The binder covers a surface of an LGFP repeat-containing protein from Streptomyces, made of an exposed strand rich in nonpolar side chains and the loops and helical turns beside it. The sequence shown may be just one domain of that protein.

Target: MFQHGIVIWHPDAAFAVYGDILDKFWATDAERRWGFPTMDEADAGPAPNGTRGRYQFFEQGLFMWSPQTGTHVVHGAIYQAFNAGGHEGVFGYPVGDEADEPGGKVQKFQNASIHWNPDRGTWTTTN

Starting 63-residue minibinder: NMREISAEEMARLHPEDYAKAIALQEKLKKQYPDYDIEQVFFEDERGGEIMYPARFYFDPKEN

Structure prediction before any mutation:
Amino acid sequence: MFQHGIVIWHPDAAFAVYGDILDKFWATDAERRWGFPTMDEADAGPAPNGTRGRYQFFEQGLFMWSPQTGTHVVHGAIYQAFNAGGHEGVFGYPVGDEADEPGGKVQKFQNASIHWNPDRGTWTTTN
Amino acid sequence: NMREISAEEMARLHPEDYAKAIALQEKLKKQYPDYDIEQVFFEDERGGEIMYPARFYFDPKEN
């Protein structure tokens, strides 16, 4: 059931990008923004509310998809906090893209939000 | 910096990687005979290195 997709070959390895992750990749400037994929799409873990989904690392971002949330990219300092804080098993899947807020950035997840500004770094608020 | 290049350019600029990409295309054609497979090549310069990646598009063949 490979209905649409691409394979991206980098002399080290080739990885497939397809489905909703591919659609998001193209909508957000593809390799120019995110670099090349570093793995094939894989099953991610369950969120605290039981949501299950898929993930794929690219050089500059983590694409995460679930049927409940769609595909959103976690990157930069917010990704570092997400990774250090326990991933989707703690925060849930991203429910939106990184967005502006007064003084910085925020990304909302099913179970929490991760905030960033240049003075404070990252911090988490519960939903 | 990444830019799209032609197959002719890739074959000239890095014939070894071009040959590997062509070999992969032939493998993919055999593995996925119901798809047309289009190949696009790139030149990608990073940190003083130049690489020649490729993108393979999979389009289902018509009935």

The binder's third strand pairs with the backbone of target Val7 and Trp9, while its second helix rests on the Trp9 side chain. All edits are to the binder. Every structure and verdict here comes from computation, and no affinity is measured.

## Mutant 1

Problem: Binder Tyr32 sits in a loop with no lasting target contact. What does Tyr32 to Phe do?

Solution: It ranks worse than the starting design and has no reliable pose. The contacts do not explain why the hydroxyl matters.

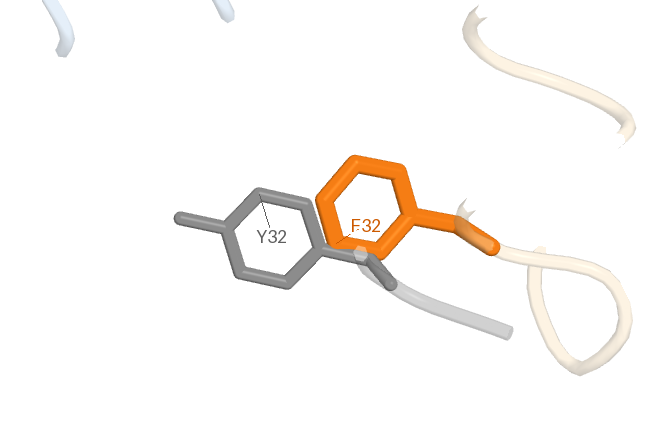
Tyr32 to Phe, with no target residue near enough to draw; close-ups show old side chains gray, new ones orange and target residues blue. Here and below, any dashes link polar atoms that lie close in one sampled model; a bond that most other predictions lack is treated as absent in the text.

## Mutant 2

Problem: Phe58, in the third strand, lies against target Ile6 and Val7. How does Phe58 to His fare?

Solution: It is predicted to impair binding, and its placement is uncertain. A polar ring probably suits these greasy neighbors less well.

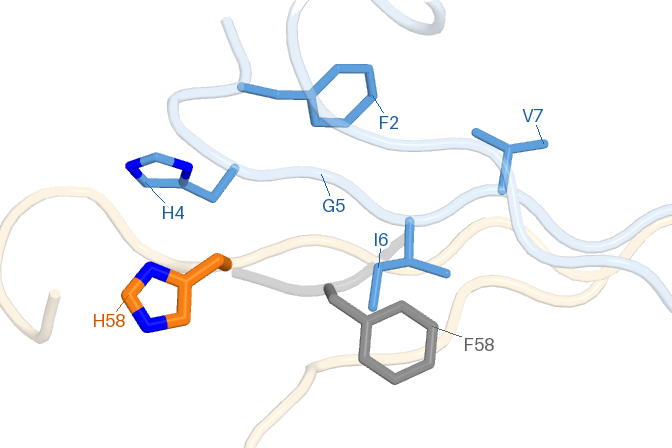
Phe58 to His, near target Phe2, Ile6 and Val7.

## Mutant 3

Problem: Asp17, in the second helix, touches target Trp9 and Pro11, and Ala54 pairs with the Trp9 backbone. What follows from Asp17 to Asn with Ala54 to Tyr?

Solution: The mutant scores below the starting design, without a dependable pose. Tyrosine might crowd the strand pairing, but either edit could be responsible.

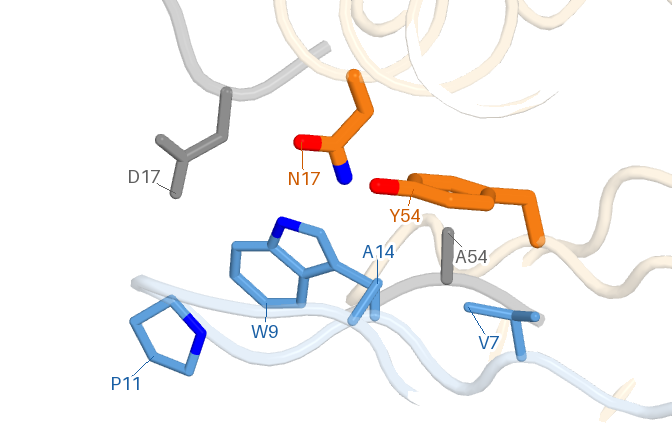
Asp17 to Asn and Ala54 to Tyr, near target Val7, Trp9 and Pro11.

## Mutant 4

Problem: Phe58 covers target Ile6 and Val7, while nearby Pro60 has no steady partner. What about Phe58 to Asp with Pro60 to Gln?

Solution: The pair is predicted to be deleterious, leaving the docking unresolved. Burying a carboxylate on a nonpolar patch is a plausible cost, though neither edit is isolated.

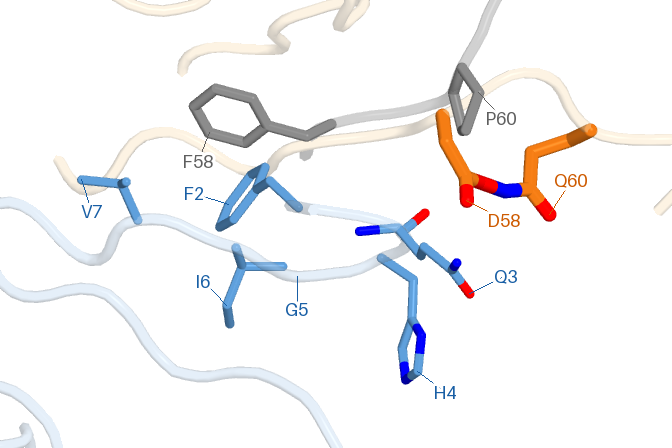
Phe58 to Asp and Pro60 to Gln, overlaid on the earlier pose near target Ile6 and Val7.

## Mutant 5

Problem: Third-strand Tyr52 grazes target Trp9, and Phe58 meets Ile6 and Val7. How does Tyr52 to Phe with Phe58 to Tyr compare?

Solution: It ranks worse, with no trustworthy pose. A hydroxyl at 58 may fit poorly, but this mutant alone cannot assign blame.

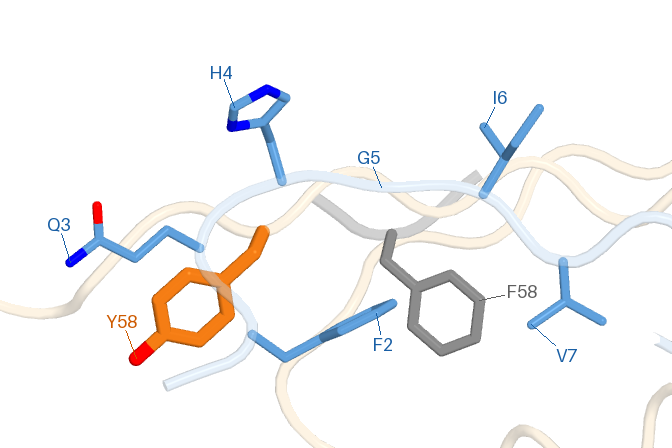
Phe58 to Tyr, overlaid on the earlier pose near target Ile6 and Val7.

## Mutant 6

Problem: Asp44, in the second strand, rests on target Phe36. What does Asp44 to Asn change?

Solution: It is predicted to improve binding and becomes the current lead. Asn44 only brushes Phe36, while binder Tyr32 gains contact with target Phe2. Removing a charge beside an aromatic ring may help.

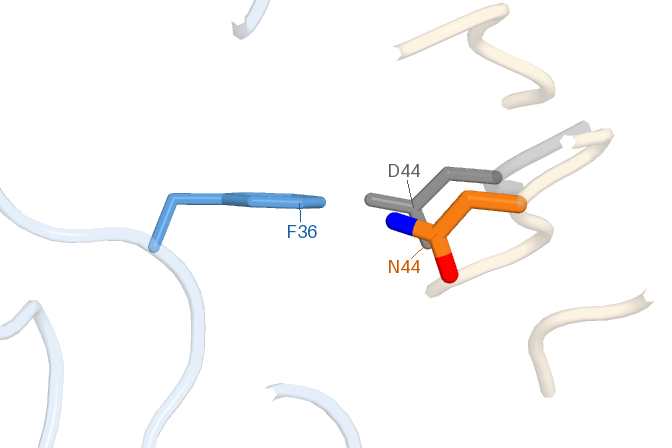
Asp44 to Asn, beside target Phe36.

## Mutant 7

Problem: Asp17 lies against target Trp9 and Pro11. How does Asp17 to Met rank?

Solution: It scores far below the current lead and cannot be placed reliably. This helix position may need a short acidic side chain despite its nonpolar neighbors.

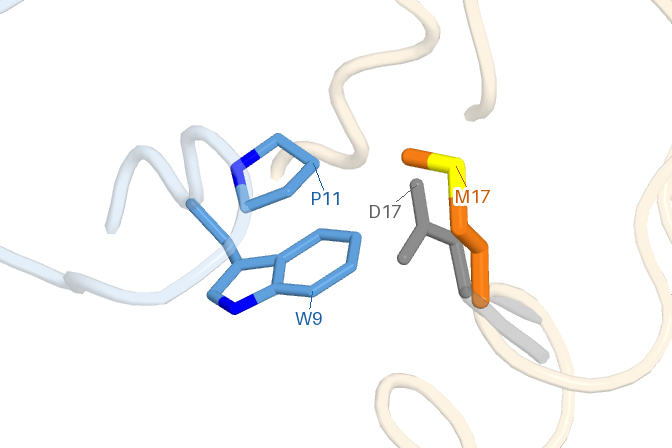
Asp17 to Met, overlaid on the earlier pose near target Trp9 and Pro11.

## Mutant 8

Problem: Lys20, in the second helix, touches target Trp9 and forms a salt bridge with Asp12. Second-strand Gln39 has no stable contact. What comes of Lys20 to Glu with Gln39 to Met?

Solution: The pair is predicted to be beneficial, and both edits are kept. Glu20 puts like charge near target Asp12, Met39 finds no steady partner, and binder Leu28 now reaches target Val7. That packing may contribute, but the edited residues' own contacts do not explain the gain.

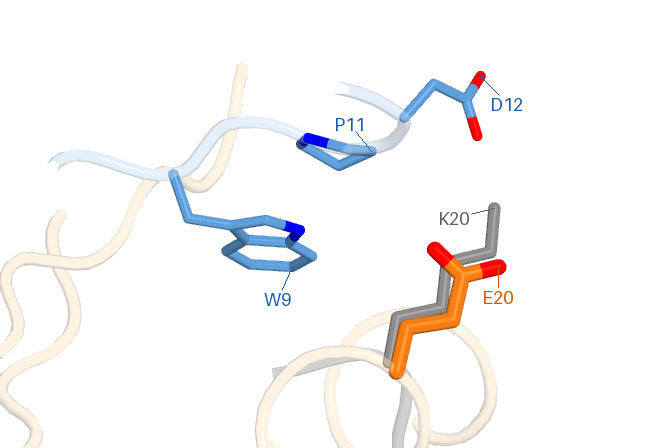
Lys20 to Glu, near target Trp9, Pro11 and Asp12.

## Mutant 9

Problem: Met10, in the first helix, skims target Trp9, and third-strand Tyr57 leans on Ile6. What is the effect of Met10 to Asn with Tyr57 to Phe?

Solution: The mutant ranks far worse and lacks a convincing pose. Losing either methionine's nonpolar bulk or tyrosine's hydroxyl could be the cause.

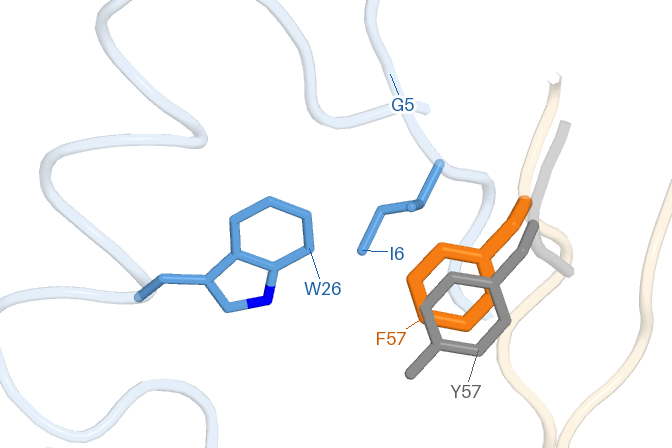
Tyr57 to Phe, near target Ile6 and Trp26.

## Mutant 10

Problem: In the current lead, Phe58 contacts target Phe2, Ile6 and Val7. What happens with Phe58 to Lys?

Solution: It is predicted to be strongly deleterious, with no settled binding mode. A flexible, charged chain is probably a poor cover for this hydrophobic patch.

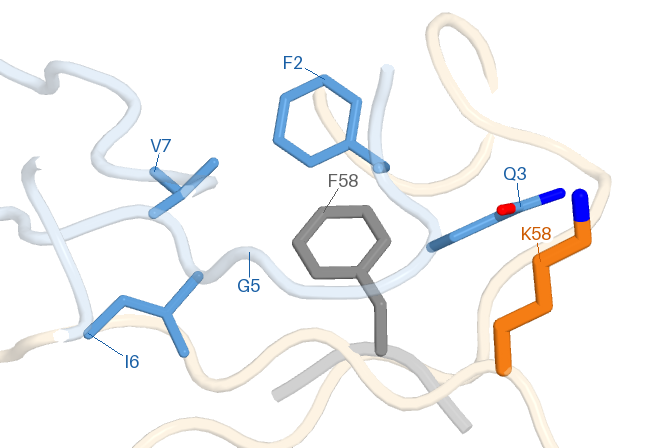
Phe58 to Lys, overlaid on the earlier pose near target Phe2, Ile6 and Val7.

## Mutant 11

Problem: Leu24, in the second helix, presses on target Trp9. How does Leu24 to Phe do?

Solution: It scores far below the current lead, and its pose is doubtful. The space beside Trp9 may be too tight for a rigid ring.

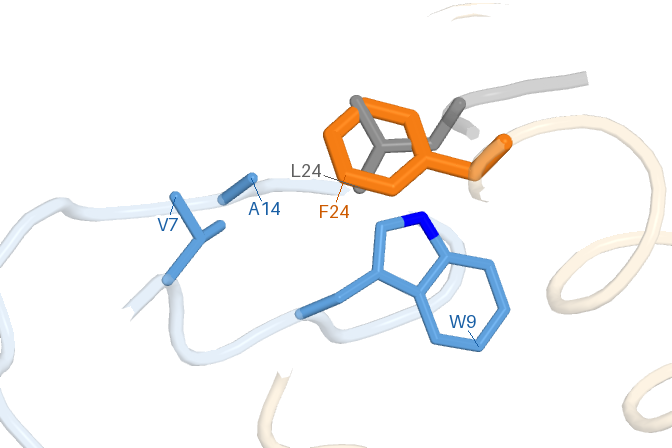
Leu24 to Phe, near target Val7, Trp9 and Ala14.

## Mutant 12

Problem: Phe58 sits against target Phe2, Ile6 and Val7. Where does Phe58 to Ile rank?

Solution: It ranks far worse, without a credible pose. Hydrophobicity alone seems insufficient: taken together, the edits here suggest a need for a flat, wholly nonpolar ring.

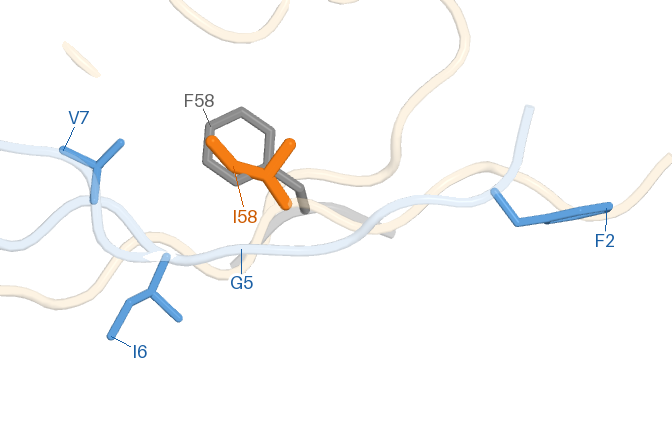
Phe58 to Ile, near target Phe2, Ile6 and Val7.

## Mutant 13

Problem: Pro53, in the third strand, touches target His10 and Phe36. What does Pro53 to Ser bring?

Solution: It is predicted to improve binding greatly and joins the current lead. Ser53 keeps the Phe36 contact but loses His10. Binder Met2 gains target Arg32, and binder Glu20 now packs against and hydrogen-bonds to target Trp9. Replacing proline frees the backbone and restores an amide hydrogen, which may let the strand settle better.

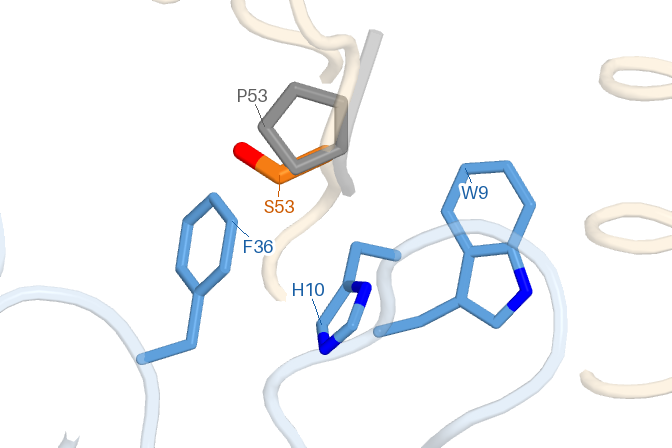
Pro53 to Ser, near target Trp9, His10 and Phe36.

## Mutant 14

Problem: Glu20 touches target Pro11 and hydrogen-bonds to Trp9 and the Asp12 backbone. Third-strand Arg55 lies on target Ile6 and Trp26 and forms a salt bridge with Glu31. What results from Glu20 to Tyr with Arg55 to Lys?

Solution: The pair scores far below the current lead, with uncertain docking. Tyrosine may disrupt the hydrogen bonds, or lysine may miss arginine's reach and flat surface.

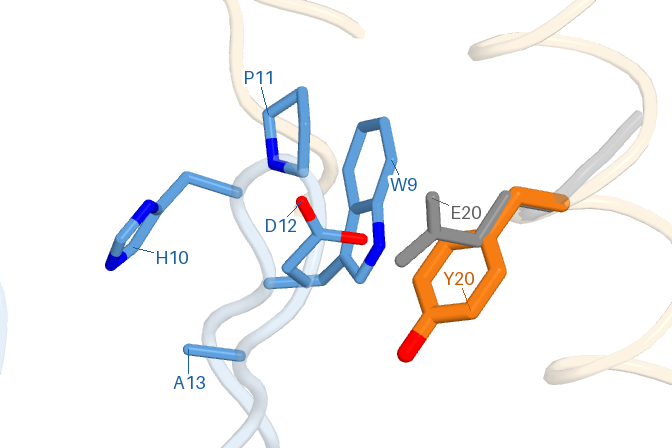
Glu20 to Tyr, overlaid on the earlier pose near target Trp9, Pro11 and Asp12.

## Mutant 15

Problem: Tyr52 lightly touches target Trp9, His10 and Pro11, while Pro60 has no persistent contact. How does Tyr52 to Ile with Pro60 to Ala fare?

Solution: It is predicted to impair binding severely, and no firm pose emerges. Such sparse contacts do not account for this, though the binder's own fold might be affected.

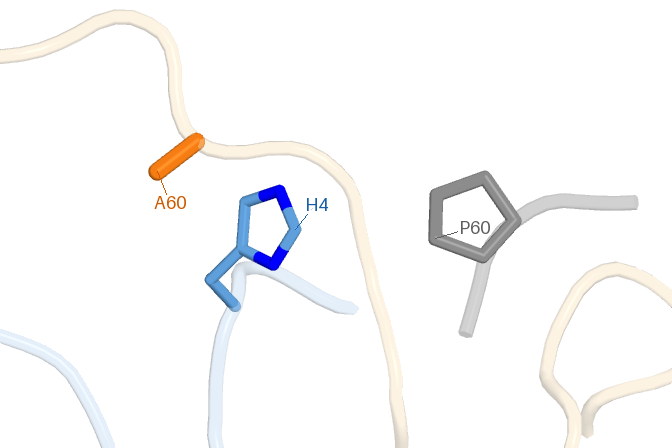
Pro60 to Ala, overlaid on the earlier pose near target His4.

## Mutant 16

Problem: First-strand Met2 packs against target Glu31 and Arg32, with a backbone hydrogen bond to the latter. Leu28, in the second helix, touches target Val7. What do Met2 to Glu and Leu28 to Ile do together?

Solution: They rank far worse. Ile28 still meets Val7, but Glu2 brings negative charge close to Glu31. Binder Met51, Arg55 and Phe56 lose their packing against target Phe36, Trp26 and Trp9, respectively. Repulsion is a likely cause, although the edits are not separated.

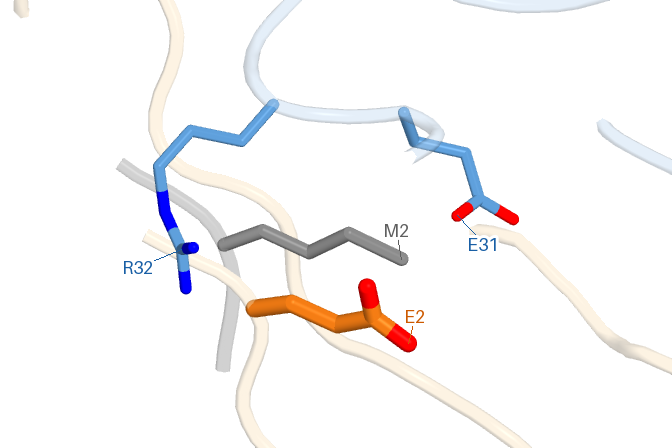
Met2 to Glu, near target Glu31 and Arg32.

## Mutant 17

Problem: Tyr52 skirts target Trp9, His10 and Pro11. What does Tyr52 to Phe do alone?

Solution: It is predicted to be neutral, so the current lead stands. Phe52 makes the same light contacts, although binder Asp17 and Phe41 lose their packing on target Trp9, and Asn44 on Phe36. The hydroxyl seems dispensable, which casts suspicion on Phe58 to Tyr in mutant 5.

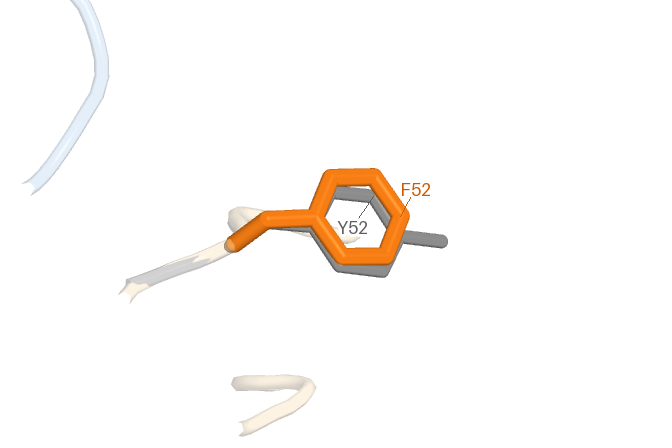
Tyr52 to Phe, with no target residue near enough to draw.

## What the predictions favor

The best design is mutant 13, carrying Lys20 to Glu, Gln39 to Met, Asp44 to Asn and Pro53 to Ser. It ranks far better than the start, with a confidently modelled interface.

Final sequence: NMREISAEEMARLHPEDYAEAIALQEKLKKQYPDYDIEMVFFENERGGEIMYSARFYFDPKEN

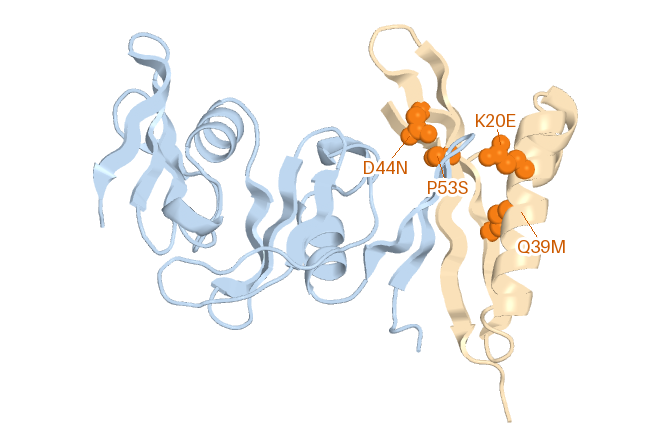
The final complex, with the target pale blue, the binder pale orange and side chains that differ from the start as orange spheres.

The predictions favor a binder that pairs Ala54 and Phe56 with the target strand and surrounds target Trp9 with Asp17, Ala21, Leu24 and a hydrogen-bonding Glu20. The target's Phe2, Ile6 and Val7 patch prefers phenylalanine at binder position 58. Beside target Phe36, serine is favored over proline at 53, and neutral asparagine over aspartate at 44. Binder Arg46 and Arg55 supply positive partners for target Glu59 and Glu31, with Met2 packing alongside Glu31.

They argue against polar, charged or branched replacements at binder position 58, a ring at 24, methionine at 17 and, less certainly, an acidic residue facing target Glu31.